User: The target is a nucleotidyltransferase family protein from Thauera, possibly a single domain: MSTERRRAPRTSDVRRVARALQEHGVEYAVIGGIAMALHGFPRATKDIDLFLPVAAENNKRLLAALATIPESREVLRELRQEWLDQGFSTAADGEISIDLLFVAAGHTFEALRPHLQTVVFEGVPIRTLDIDGMLMTKQTSRDTDLPDRKRLRQLRDALRAAQAHRPPDSK

The starting binder is a 64-residue minibinder: METEAQKIKRKFLLAVDDIIQILMEIGRILRDKGLRKEMEELFEIHLEFKEISEKILKLIKKLE

Structure prediction before any mutation:
């Protein structure tokens, strides 16, 4: 598979991936640039970052789900479940790039599990992290982490201020 | 306010994450070139790195 043929993911790709994962009962969270967009801060991104637990049954369901996606199917034939079961972060690179991540800024999925949330994006429920969980993943040396952390802190502070003035039982 | 042990742990985990990202980039290139034997070698390197990282983290926990 040539890197010259990869394209950036569209919202329809994210929705298709999320739907396949849900249909196969996969535990996951979208992180990275797509997750920033889900929190209202869209920016250019090259891939769909999936954050995953290291669990053999989940990895089995994950591989089955990704096999239903034409954009990633060919590359999956070369991935071995043993790699995922040992926490080997790798990519399922077809027409679009899907990163399979078992660690984010040194955190495991279990450490970030309390921060899981579902965001409905254009009619499709997508699993991701809340703002605090996102902040935990944005502490690396990546060029986008510093500005992403600033945006996430500003959003968190604004939401906390709004919630402090909200009456009980209000939504 | 972090303790010294917490600062060391944070620095270490970020360094581990940087290395994991580099290993992923290497793997992407190896896969694009069809270098399957080298992908198996990269997986073995991952296992060794994971083991060393866990040992270092155990020492860091003793500083707490």
């Amino acid at each position: 598979m040539s890197t010259e043929r990869r394209r950036a993911p569209r919202t329809s790709d994210v929705r298709r991936v999320a739907r396949a994962l849900q249909e196969h009962g996969v535990e996951y969270a979208v992180i990275g640039g797509i997750a920033m967009a889900l929190h209202g801060f869209p920016r250019a991104t090259k891939d769909i970052d999936l954050f995953l637990p290291v669990a053999a049954e989940n990895n089995k369901r994950l591989l089955a789900a990704l096999a239903t996606i034409p954009e990633s199917r060919e590359v999956l034939r070369e991935l071995r479940q043993e790699w995922l079961d040992q926490g080997f972060s790798t990519a399922a690179d077809g027409e679009i790039s899907i990163d399979l991540l078992f660690v984010a800024a040194g955190h495991t999925f279990e450490a970030l599990r309390p921060h899981l949330q579902t965001v409905v994006f254009e009619g499709v429920p997508i699993r991701t992290l809340d703002i605090d969980g996102m902040l935990m993943t944005k502490q690396t040396s990546r060029d986008t982490d510093l500005p992403d952390r600033k945006r996430l802190r500003q959003l968190r502070d604004a939401l906390r201020a709004a919630q402090a003035h909200r009456p009980p039982d209000s939504k | 306010m972090e303790t010294e042990a917490q600062k060391i742990k944070r620095k270490f985990l970020l360094a581990v994450d940087d290395i994991i990202q580099i290993l992923m980039e290497i793997g992407r290139i190896l896969r694009d070139k069809g270098l399957r034997k080298e992908m198996e070698e990269l997986f073995e390197i991952h296992l060794e790195f994971k083991e060393i990282s866990e040992k270092i983290l155990k020492l860091i926990k003793k500083l707490e």

Where do they meet?

Advisor: Binder helix 1 runs along target strands carrying Thr90, Asp99 and Leu101, reaching the loops around Ala105 and Gln139. Helix 2 faces the target's Trp83, Gln86 and Phe88. All structures and all gains, losses and ties here are computed estimates, not measurements.

User: Hypothetically, would L47A make this binder worse at binding the target or better?

Advisor: Far worse, by prediction. Leu47 on helix 2 rests against target Gln86, which alanine no longer reaches. Binder His46 also loses its hydrogen bond to that residue's backbone, suggesting that the leucine steadies this stretch.

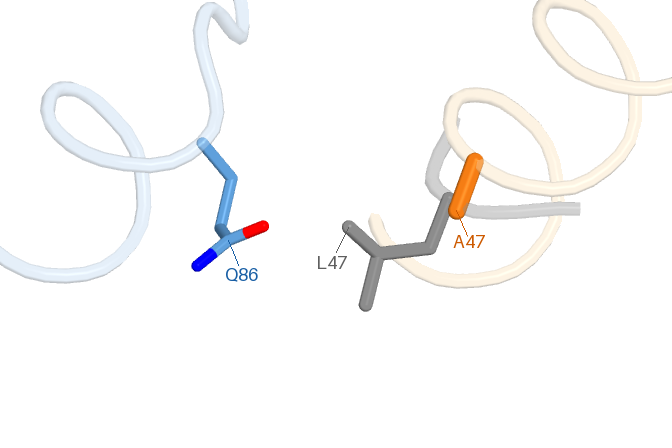
L47A beside target Gln86, with the old side chain gray, the new one orange and the target blue. Throughout, dashed lines are the polar contacts of just the one model drawn; some don't hold up in repeat predictions, and the text doesn't count them.

User: Does Q21M+L42V make it a better binder?

Advisor: No, a worse one in the model. On helix 1, position 21 trades a glancing touch with target Arg142 for packing against Leu101. On helix 2, the smaller Val42 still meets target Phe88. These contacts don't explain the drop.

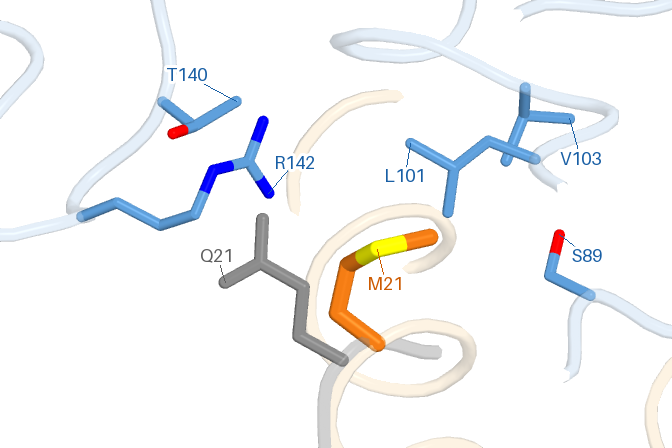
Q21M near target Leu101 and Arg142.

User: How would you characterise the impact of R10F+R31D+F43Q on the bound state?

Advisor: It is predicted to be greatly destabilised, with no reliable placement of the binder. In the starting design, Arg10 only grazes target Gln139, but Arg31 hydrogen-bonds to target Thr90 and the Ala91 backbone, and Phe43 nestles among target Glu82, Trp83, Gln86 and Phe88. Reversing the charge at 31 or removing the ring at 43 could each be costly.

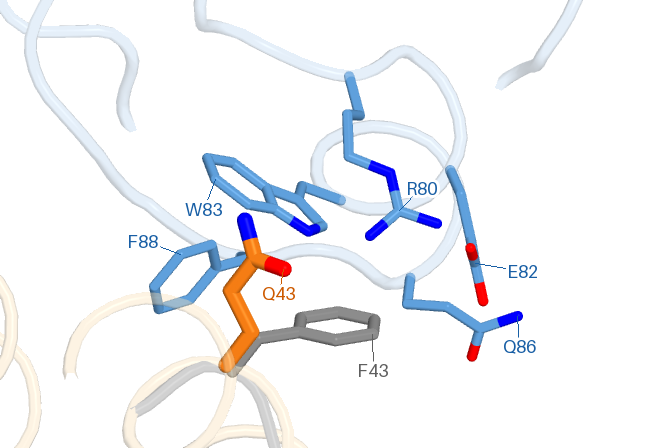
F43Q, overlaid on the earlier design's pose, near target Trp83 and Phe88.

User: Predict the direction in which L23M shifts affinity.

Advisor: Upward; predicted affinity rises, and this candidate becomes the current lead. Neither side chain at this helix 1 position keeps contact with the target, and binder Asp17 even loses its salt bridge to target Arg142. The contacts leave the gain unexplained.

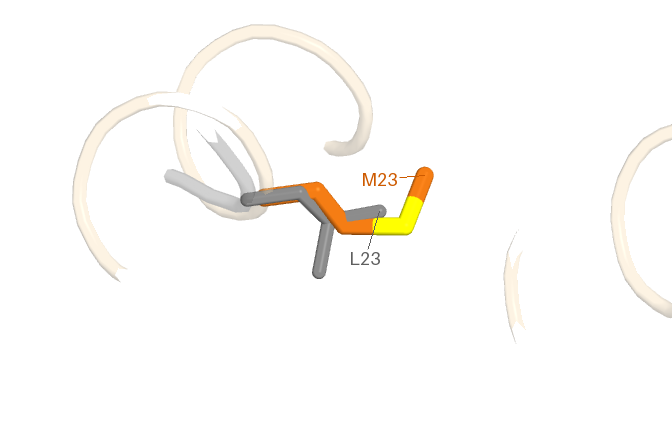
L23M, with no target residue close enough to draw.

User: Choose one label for D17E+F43L: beneficial, detrimental, or neutral.

Advisor: Strongly detrimental against the current lead, as the model can no longer place the binder confidently. Asp17 on helix 1 hydrogen-bonds to the backbone of target Ala105, and the longer glutamate may overshoot. Leucine at 43 stays hydrophobic but lacks a flat ring. This pair cannot separate the two effects.

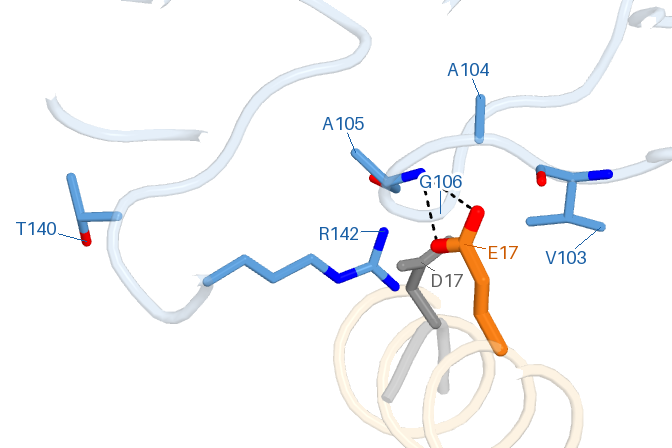
D17E near target Ala105, Gly106 and Arg142.

User: Would I29E+H46Y make binding worse or better?

Advisor: Better, as computed, so both mutations join L23M in the current lead. Tyr46 keeps histidine's contacts with target Gln86 and Phe88, adding packing against both Gln86 and Gly87 and a hydrogen bond to the Gly87 backbone. The Asp17 bridge to target Arg142 also returns. The larger ring plausibly covers this loop better, though Glu29, off the interface, may contribute.

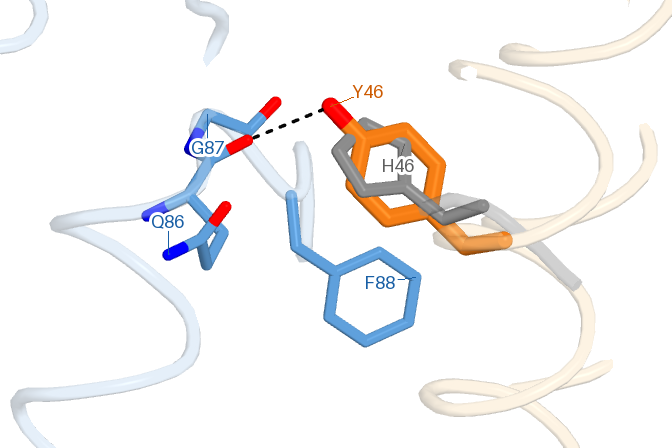
H46Y beside target Gln86, Gly87 and Phe88.

User: Does R28K+F43K improve the binder?

Advisor: No, it is predicted to be much worse. Arg28 on helix 1 forms salt bridges with target Asp93 and Asp99; lysine pairs with target Asp47 and Asp99 instead. Lys43 still touches target Trp83 and Phe88 but loses Glu82 and Gln86. A flexible, charged chain probably suits that aromatic patch poorly, though either mutation could be responsible.

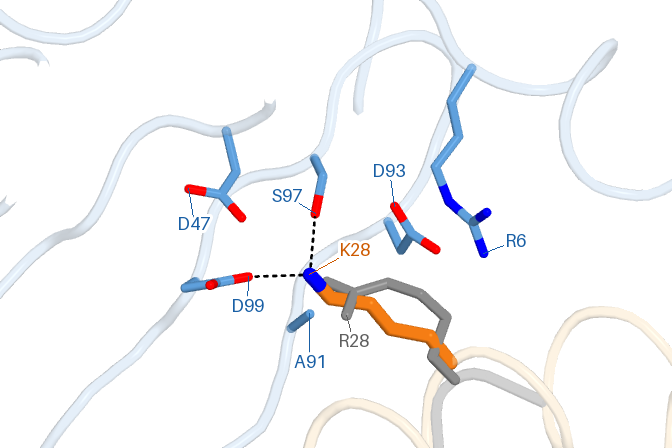
R28K among target Asp47, Asp93 and Asp99.

User: What does K37E do to the bound state?

Advisor: It is essentially unaltered in the prediction, so the current lead stays. Position 37 on helix 2 has no lasting contact with the target before or after, which may be why reversing its charge is tolerated.

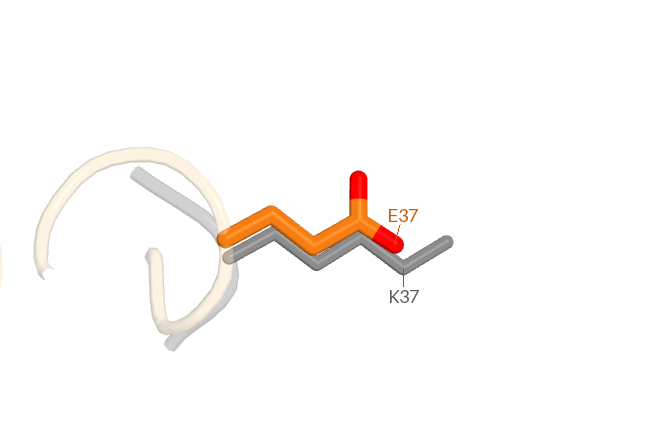
K37E, with no target residue within drawing range.

User: Which way does F43L alone shift affinity?

Advisor: Downward; predicted affinity drops sharply, and no dependable binding arrangement emerges. This isolates position 43: hydrophobicity alone seems insufficient. Target Trp83 and Phe88 probably need a broad aromatic face that branched leucine cannot supply.

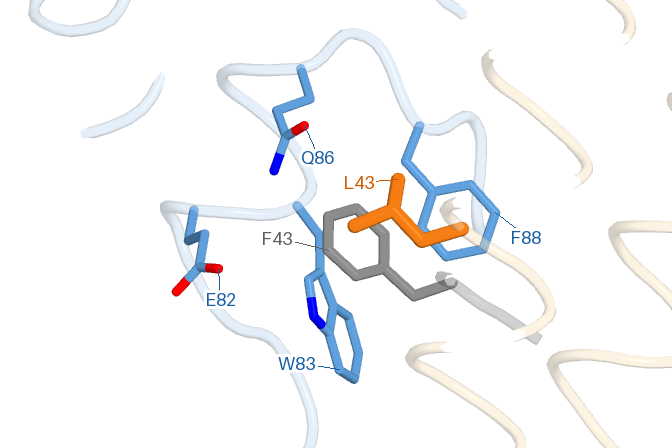
F43L near target Glu82, Trp83, Gln86 and Phe88.

User: Is E40K beneficial, detrimental, or neutral?

Advisor: Neutral by prediction, and it isn't kept. Glu40 on helix 2 forms a salt bridge with target Arg80, whereas lysine lies against target Trp83. Either the bridge is worth little or new contacts compensate, including a hydrogen bond from binder Arg31 to the target's Glu78 backbone.

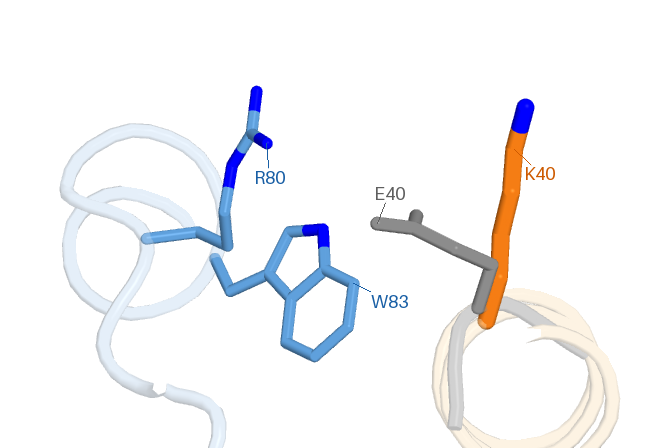
E40K near target Arg80 and Trp83.

User: Hypothetically, would D18L+M24F+Y46F worsen or improve binding?

Advisor: Neither, in the model, and the current lead stands. Asp18 only brushes target Ser141, and leucine drops that contact. Phe24 keeps methionine's seat over target Ser89, Thr90, Asp99 and Leu101, adding Ala91. Phe46 still lies on target Gly87 and Phe88 but loses tyrosine's hydrogen bonds. Gains and losses may cancel.

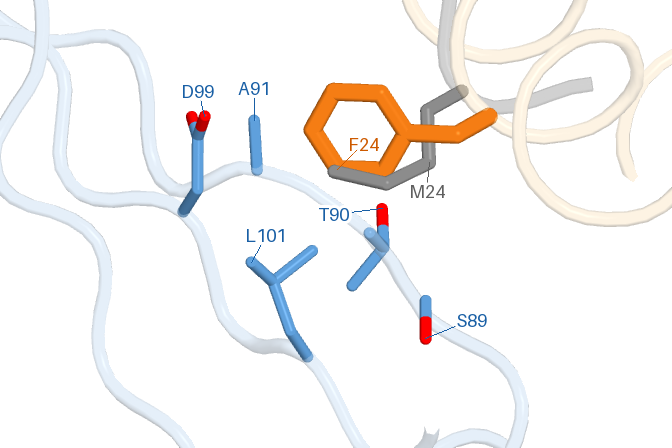
M24F over target Ser89, Thr90, Ala91, Asp99 and Leu101.

User: Does Y46R make a better binder?

Advisor: No, a far worse one, as modelled. Arginine loses the hydrogen bonds to the backbone of target Gln86 and Gly87 and only skims Phe88. Since the candidate with phenylalanine here held level without those bonds, the missing ring is the likelier cause.

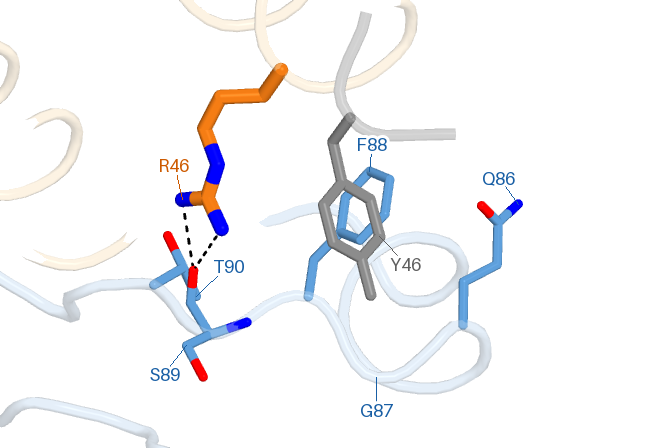
Y46R near target Gln86, Gly87 and Phe88.

User: How does L14Y+Q21H+E51K affect the bound state?

Advisor: It is predicted to be stabilised, and all three mutations enter the current lead. Tyr14 on helix 1 keeps leucine's packing against target Ala105 and Gln139 and adds hydrogen bonds with Gln139 and the Thr140 backbone. Binder Asp18 now bonds to Gln139 too. His21 leaves target Arg142 and just grazes Leu101, while position 51 stays off the interface. Tyrosine's polar contacts are a plausible cause, but it is not tested alone.

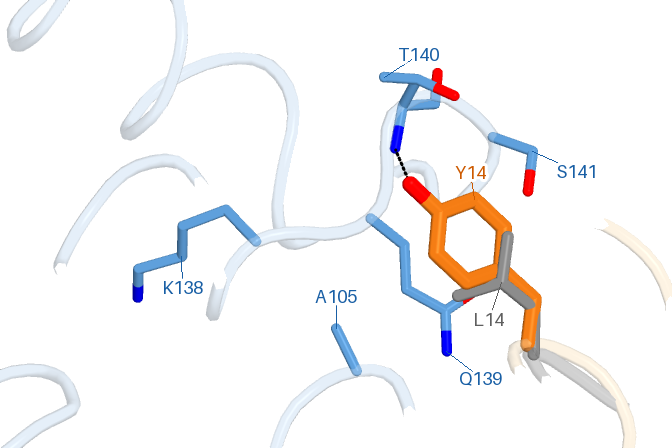
L14Y beside target Ala105, Gln139 and Thr140.

User: Predict how F43Y shifts affinity.

Advisor: In neither direction; affinity is expected to stay about the same, so Phe43 remains. Tyrosine loses target Glu82 but holds Trp83, Gln86 and Phe88. The ring appears to be what counts, with no evident benefit from the hydroxyl.

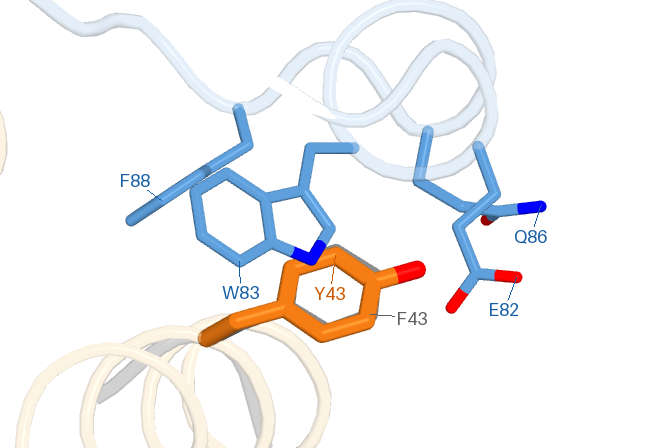
F43Y among target Glu82, Trp83, Gln86 and Phe88.

User: Choose a label for E40D.

Advisor: Neutral, as computed, leaving the current lead unchanged. The shorter aspartate keeps the salt bridge to target Arg80 but no longer lies against it. With lysine also tolerated, this position looks permissive.

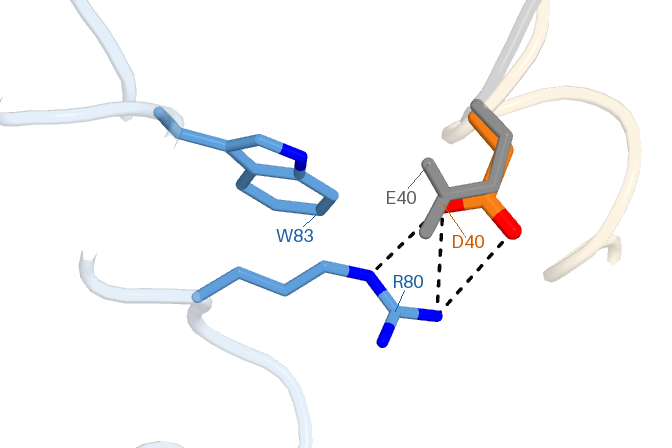
E40D near target Arg80 and Trp83.

User: Would M24Y+E40V+F43M make binding worse or better?

Advisor: Much worse, the prediction says. Tyr24 keeps methionine's contacts and adds a hydrogen bond to target Asp99, but Val40 gives up the bridge to target Arg80, and Met43 loses target Glu82 and Gln86. Binder Tyr14 also sheds its hydrogen bonds. Losing the ring at 43 fits the earlier drops, though the other mutations may share the blame.

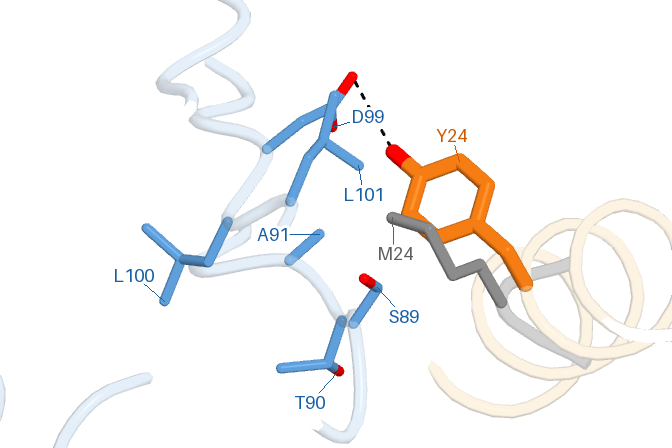
M24Y over target Ser89, Thr90, Asp99 and Leu101.

User: Which design comes out best?

Advisor: The one carrying L14Y+Q21H+L23M+I29E+H46Y+E51K, predicted to be far better than the start, with a confidently modelled interface: METEAQKIKRKFLYAVDDIIHIMMEIGRELRDKGLRKEMEELFEIYLEFKKISEKILKLIKKLE

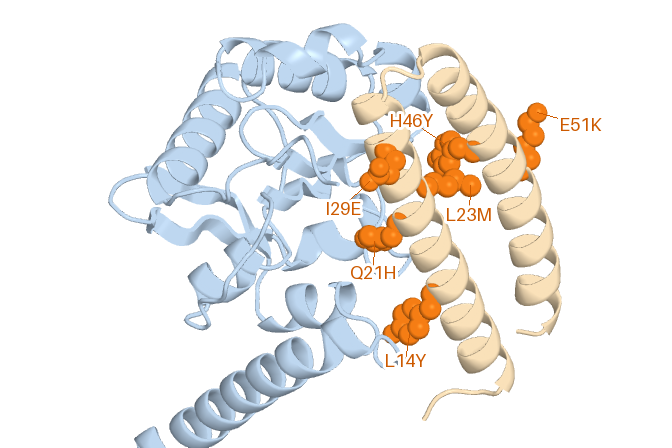
The final complex, with the target pale blue, the binder pale orange and the changed side chains as orange spheres.

User: What does this target want from a binder?

Advisor: The predictions most clearly favor aromatic and hydrophobic side chains on helix 2: phenylalanine or tyrosine at 43 against target Trp83 and Phe88, a ring such as tyrosine at 46 over the Gln86 to Phe88 stretch, and leucine at 47 against Gln86.

On helix 1, the favored design has Tyr14, Asp17 and Asp18 bonding to the target loops around Ala105 and Gln139, Met24 covering the strands, Arg28 pairing with target Asp93 and Asp99, and Arg31 bonding to target Thr90. These choices are less certain, since none is varied alone.

Binder positions 37 and 40 appear to tolerate either charge. The predictions argue against a non-aromatic residue at 43, arginine at 46 and alanine at 47.